# Mutations in a minibinder against leopard gecko galectin

The starting design is a 69-residue minibinder that sits against strands near the two ends of a galectin chain from Eublepharis macularius. All structures and outcomes described here come from computation, and none has been measured in an experiment.

Target sequence, possibly a single domain of the protein: MANTLLIKNLKKDANSIQVMGNLTRGAKGFTLSLGADASNLLICFKPDLTNGVILCKYKTGGKDGPEMSYPSSSFTPGTAAKMSFSFIGTEVDTQVTVTLPDNTQFQFNSQVNLDYIAYILVEGDFVVQSVTMA

Starting design: MKEKFDEDFKITIDGNEVIVGPRESDEELFSIILSDDVKDATIKYDKEENELEILINDGSKKFTQKLPK

Predicted complex (target, then binder):
Amino acid sequence: MANTLLIKNLKKDANSIQVMGNLTRGAKGFTLSLGADASNLLICFKPDLTNGVILCKYKTGGKDGPEMSYPSSSFTPGTAAKMSFSFIGTEVDTQVTVTLPDNTQFQFNSQVNLDYIAYILVEGDFVVQSVTMA
Amino acid sequence: MKEKFDEDFKITIDGNEVIVGPRESDEELFSIILSDDVKDATIKYDKEENELEILINDGSKKFTQKLPK
């Protein structure tokens, strides 16, 4: 029932993705997933505003990788938010640098190695205004 | 050989889905699926930024894709 934006079948060799939008009033969390499809995700980025953390995992063949937790107070219900994801890949994994609305950063190591991002899904208490790929 | 996105594109609106493809083909390049019905969509190429820009519902949502050189 939450706000949803899905982009699929992208064929873009992108180094970064920026997402801008608005957290709803009383927002409790949202999920932003980047990958090849619903079963193969480079990162599932899940801010949990109730617990003040960001949960990140990857997904391969429908199976979740380890879930990492990062403390965060960068997301404030009822306000605008900008976040970005940049990628540095090796033969076996991808380092994702996440830039939060307050411009702080963390790195997430994904064991998923994709040729390109083909799938972007945003769902939950976040209303997307723009998606920029560069 | 690099592909360019410019006036050779078309947009098709199907309810809550915006479909982007080549002007001369029914092949889908990608699609954007919203939770609400799409009332309008436009596509333009920004020569200065070398970017394809898609505006949905009078610009209330924007998708931007930097094109390869």

Two binder strands pair with the target through backbone hydrogen bonds. Strand 4 and the following loop run along target T4, L6 and K8, while strand 7 runs along target Q129, V131 and M133. Binder F30, I32, L34 and F63 cover a hydrophobic patch formed by target L5, I7, L10, V131 and M133.

Every mutation is in the binder. Each variant is made from, and compared with, the best design so far, called the parent.

## E28→R and L29→V

Loop residue E28 hydrogen-bonds to target N9, and L29, on strand 4, grazes target N9 and L10. The variant scores below the parent and has no reliable placement on the target. Reversing the charge at 28 may disturb the hydrogen bond, though the valine could also contribute.

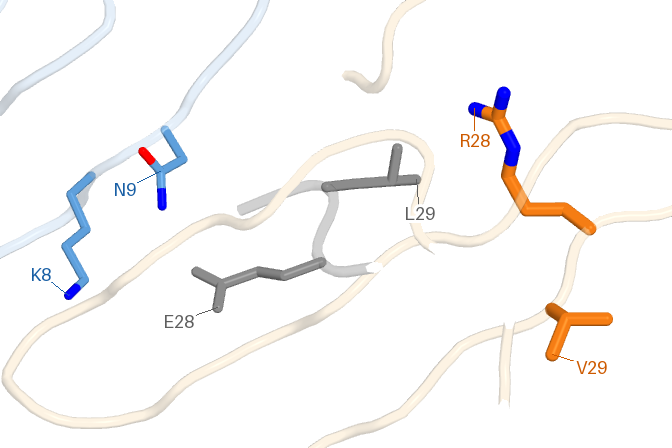
E28→R and L29→V overlaid near target K8 and N9, with old side chains gray, new ones orange and target residues blue. Only one of the repeated predictions is pictured each time, with dashes for its possible hydrogen bonds; the text counts only contacts that most of the models share.

## E28→L, S35→D and K61→R

E28 bonds to target N9, loop residue S35 pairs with target T4, and K61, on strand 7, bonds to the backbone of target V128. The calculation disfavors this combination, leaving its pose uncertain. Leucine cannot form a side-chain hydrogen bond, which is one possible cost among three altered polar sites.

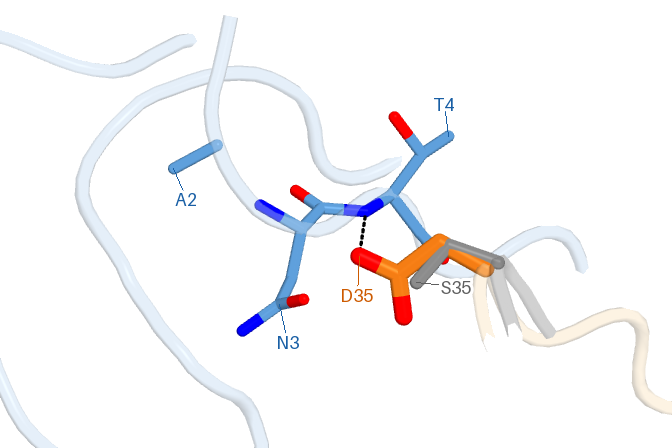
S35→D beside target A2, N3 and T4.

## E17→K and I33→L

E17, on strand 3, lightly touches target K8. I33 pairs with target L6 and rests against both L6 and K8. This variant ranks below the parent, and no dependable complex emerges. The new lysine may repel target K8, and leucine may support the strand less well than β-branched isoleucine.

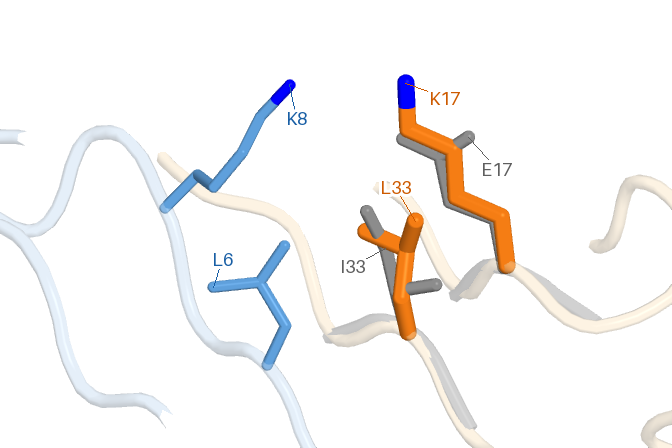
I33→L and E17→K with target L6 and K8.

## S60→K and Q65→K

On strand 7, S60 skims target Q129 and Q65 lies against target K12. The variant scores far above the parent and replaces it. K60 still only skims Q129, whereas K65 now lies on target L10 and M133. Lysine's long hydrocarbon stem plausibly extends coverage of the hydrophobic patch, although neither mutation is tested alone.

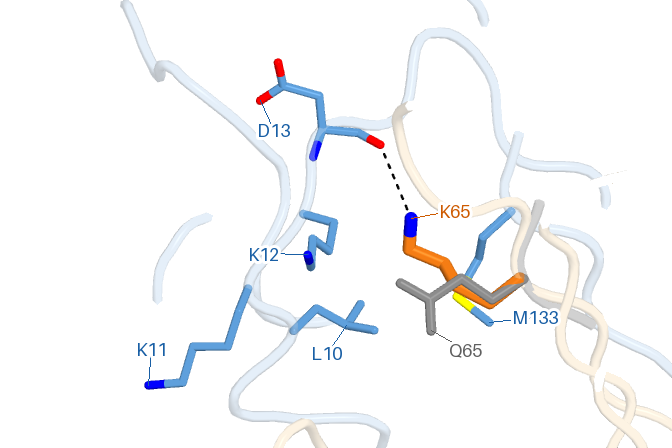
Q65→K among target L10, K11, K12, D13 and M133.

## E17→D and F63→H

E17 brushes target K8, while F63 nestles against target L5, I7 and V131. The pair is disfavored by the calculation. Neither new residue holds a contact, and the binder shifts: I32 and S35 gain contacts with target L5 and T4, but K61 and K62 lose their bonds to the target backbone. Histidine is probably too polar to anchor strand 7 on this patch.

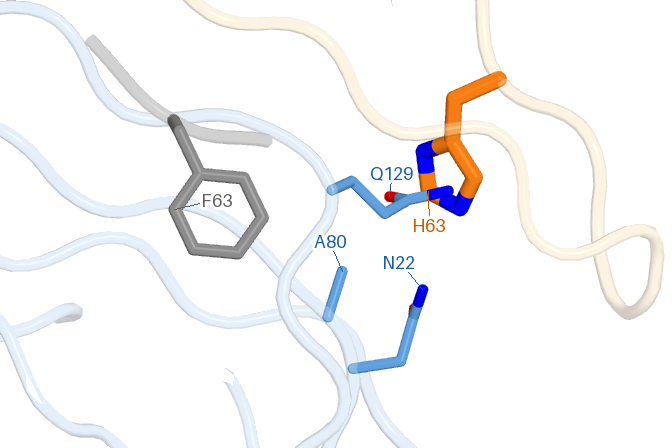
F63→H in an overlay of the two designs, with target N22, A80 and Q129.

## F30→V and L34→I

F30 covers target L10, and loop residue L34 covers target L5. The result falls far below the parent, with no trustworthy pose. Both replacements are hydrophobic, so size and shape seem to matter: valine has less reach than phenylalanine, and isoleucine branches closer to the backbone than leucine.

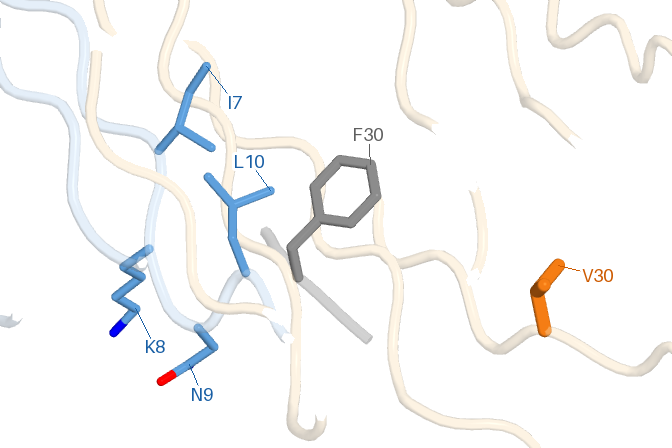
F30→V overlaid near target I7, K8, N9 and L10.

## F30→Y and I33→N

On strand 4, F30 meets target L10, and I33 meets target L6 and K8. The calculation strongly disfavors the variant. The binder adopts a different pose in which neither new residue keeps a stable contact. Added polarity likely suits these packing sites poorly, and asparagine is also a weak strand former.

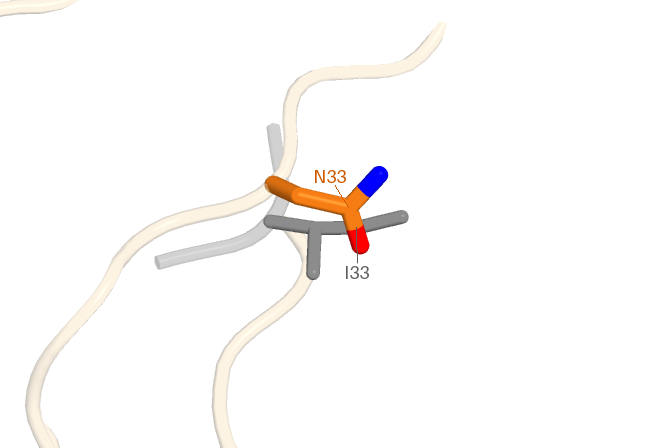
I33→N with the two designs superimposed.

## I11→V and T12→I

I11 and T12 lie on strand 2 and make no lasting contact with the target. This variant scores above the parent, and both mutations are carried forward. The new residues also stay off the interface, so contacts do not explain the gain. An effect on the binder's own fold is possible.

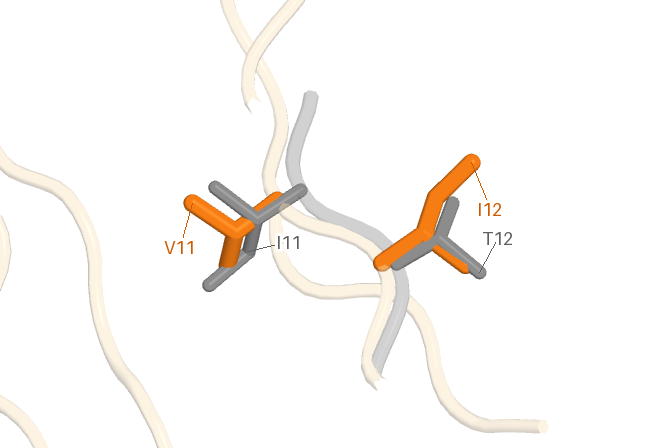
I11→V and T12→I in the binder.

## E28→P, L29→H and K61→R

E28 bonds to and leans on target N9, L29 grazes target N9 through K11, and K61 bonds to target V128. The combination lands far below the parent and cannot be placed with confidence. Proline removes a hydrogen-bonding side chain and may distort the entry to strand 4, but its effect cannot be separated from the other two.

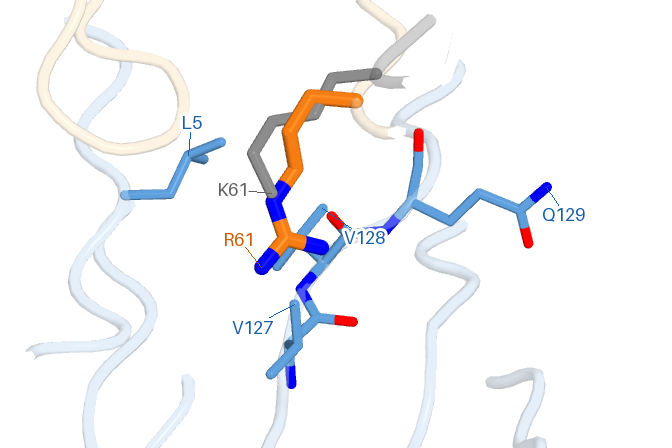
K61→R overlaid near target L5, V127, V128 and Q129.

## S31→W and S35→M

S31 pairs with target K8. S35 pairs with target T4, and also touches target A2 and bonds to its backbone. These mutations are strongly disfavored, and the pose is unresolved. Bulky side chains may crowd sites where the backbones approach closely, and methionine lacks serine's hydrogen-bonding hydroxyl.

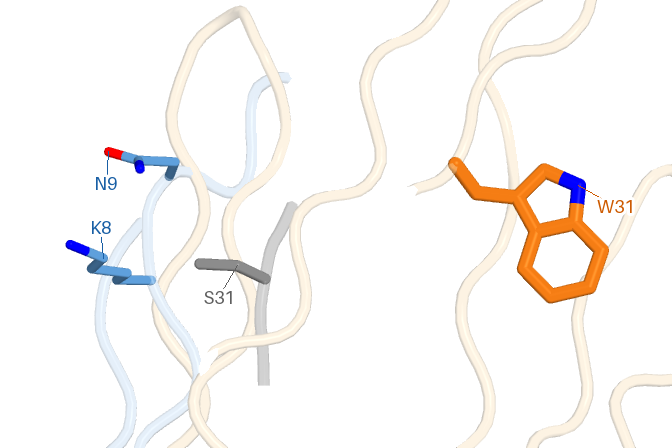
S31→W overlaid beside target K8 and N9.

## E28→L, I32→V and K60→R

E28 bonds to target N9, I32 rests on target I7, and K60 skims target Q129. The variant scores below the parent. L28 touches N9 without the hydrogen bond, V32 meets target L5 and I7, R60 remains peripheral, and F30 gains target M133. The lost polar bond may outweigh the extra packing.

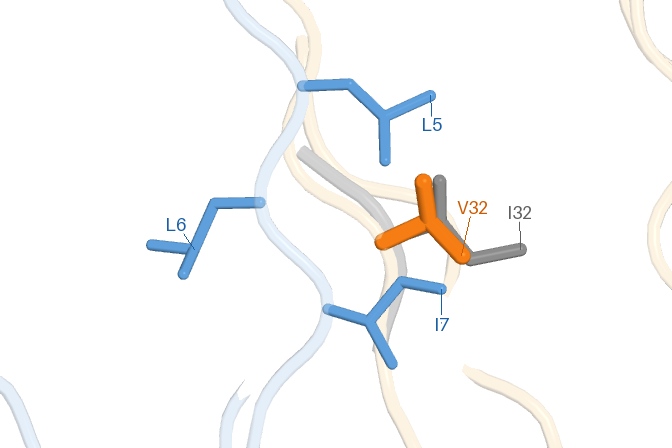
I32→V with target L5, L6 and I7.

## I19→V, S35→N and T42→N

I19 on strand 3 and T42 on strand 5 lack steady target contacts, while S35 engages target A2 and T4. The calculation favors this variant, which becomes the parent. V19 and N42 stay off the interface, and N35 keeps the A2 contacts but loses the T4 pairing. Elsewhere, L29 gains a backbone pairing with target K11, and F30 reaches target I7. Strand 4 may be better seated, though no single mutation can be credited.

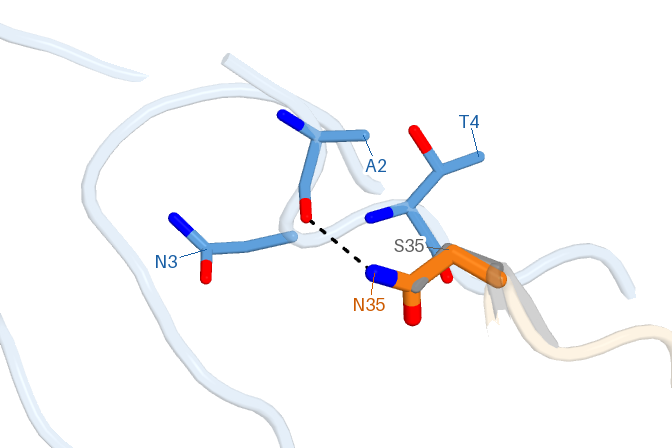
S35→N beside target A2, N3 and T4.

## E17→A, F30→H and K65→R

E17 brushes target K8, F30 covers target I7 and L10, and K65 lies on target L10 and M133. The variant scores far below the parent and yields no convincing pose. Histidine and arginine both alter the cover over L10, and their polar groups may fit that hydrophobic surface poorly.

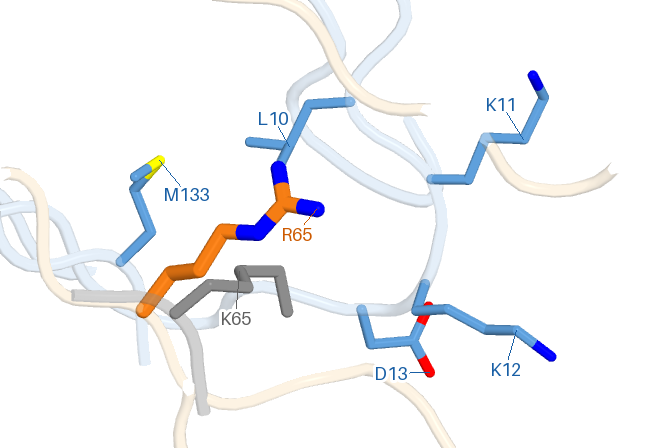
K65→R overlaid among target L10, K11, K12, D13 and M133.

## I33→T and K62→T

I33 pairs with target L6 and packs against L6 and K8, while K62 pairs with target Q129 and V131. This change is disfavored. Both threonines preserve the backbone bonds, but position 33 loses its packing. N35 also stops packing against target A2, while I32 gains target I7. Strand pairing alone apparently cannot replace isoleucine's side-chain contact.

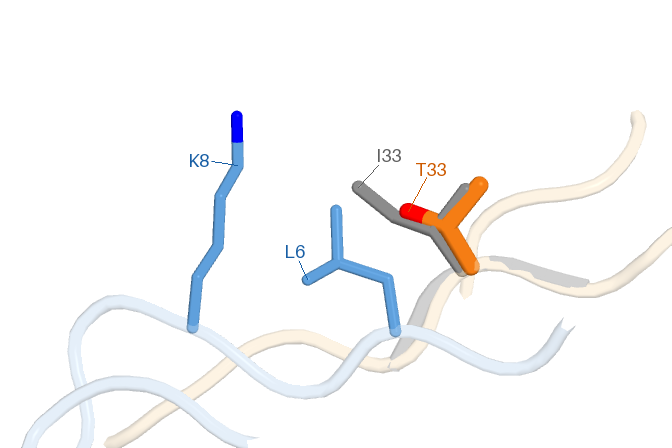
I33→T with target L6 and K8.

## S31→D, K62→F and T64→I

All three residues make backbone pairings: S31 with target K8, K62 with target Q129 and V131, and T64 with target V131 and M133. T64 also touches target T132. The variant ranks far below the parent, without a settled pose. Hydrophobic groups at 62 and 64 may suit the polar face bearing target S130 and T132 poorly, and aspartate may weaken strand 4.

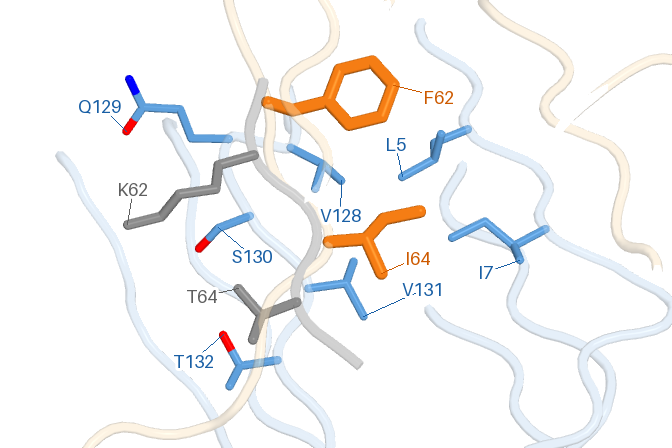
K62→F and T64→I with target L5, I7 and V128 through T132.

## F30→W, I32→Y and N35→D

F30 covers target I7 and L10, I32 only grazes target L6 and I7, and N35 bonds to the backbone of target A2. The calculation strongly disfavors the set. The binder sits differently, and none of the new residues holds a contact. The larger rings may overfill the interface, and aspartate cannot donate a side-chain hydrogen bond as asparagine can.

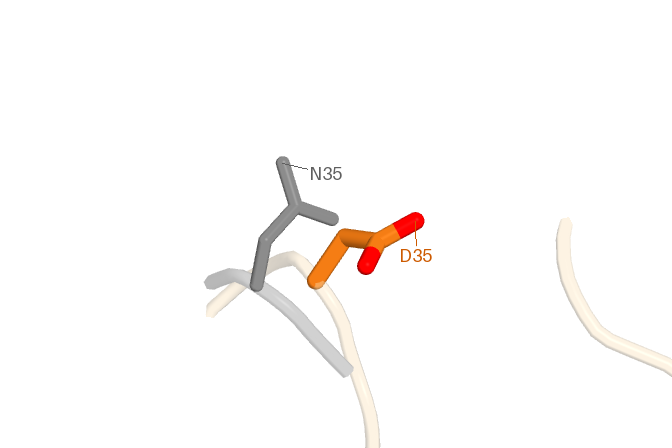
N35→D with the two designs superimposed.

## K62→Y, T64→V and K66→F

These strand 7 residues pair with target Q129, V131 and M133, with T64 also touching target T132 and K66 touching target A134. The variant scores far below the parent. Y62 moves onto target L5, V64 just reaches V131, and F66 meets target K12 and M133. Backbone pairing passes to F63 and K65, while K61, L34 and N35 each lose a contact. The added hydrophobic groups probably draw strand 7 out of register.

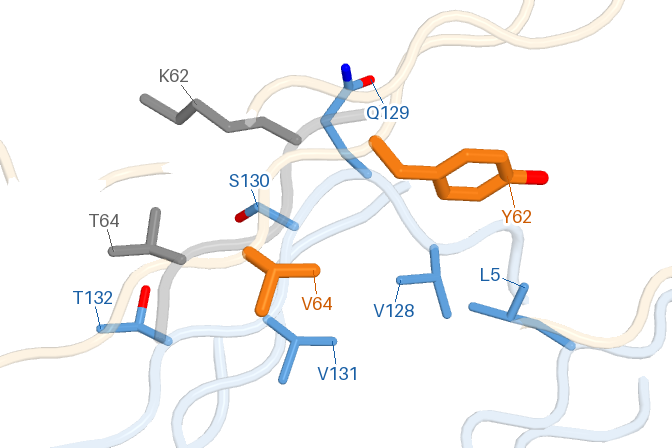
K62→Y and T64→V with target L5 and V128 through T132.

## The design with I11→V, T12→I, I19→V, S35→N, T42→N, S60→K and Q65→K

The best design overall carries these mutations, scores far above the start and has a confidently predicted interface.

Final sequence: MKEKFDEDFKVIIDGNEVVVGPRESDEELFSIILNDDVKDANIKYDKEENELEILINDGKKKFTKKLPK

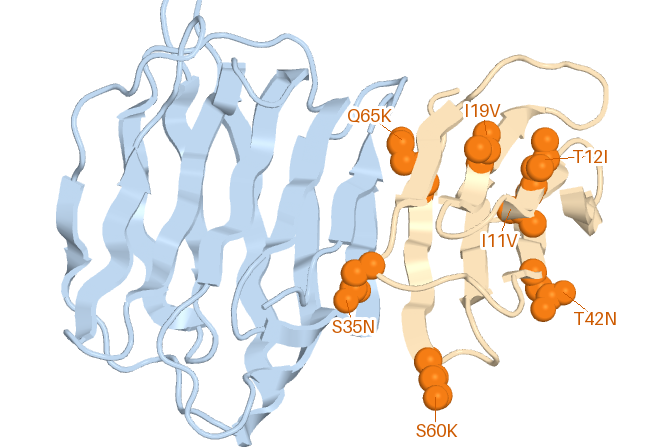
The final complex, with the target pale blue, the binder pale orange and side chains that differ from the start as orange spheres.

## What this target wants from a binder

The predictions favor two strands held in register. Binder positions 29, 31 and 33 pair with target K11, K8 and L6, and positions 62, 64 and 66 pair with target Q129, V131 and M133. Binder F30, L34, F63 and K65 cover the hydrophobic patch, with I33 over target L6 and K8. At the edges, the favored design has hydrogen-bonding residues: E28 for target N9, N35 for target A2 and K61 for target V128.

Because mutations come in groups, preferences at single positions remain inferences. The calculation favors keeping phenylalanine at 30 and 63, isoleucine at 33, a small serine at 31, and polar side chains at 62, 64 and 66. It disfavors variants that resize the hydrophobic anchors or make them polar, remove the hydrogen bond at 28, put aspartate or methionine at 35, or make both faces of strand 7 hydrophobic.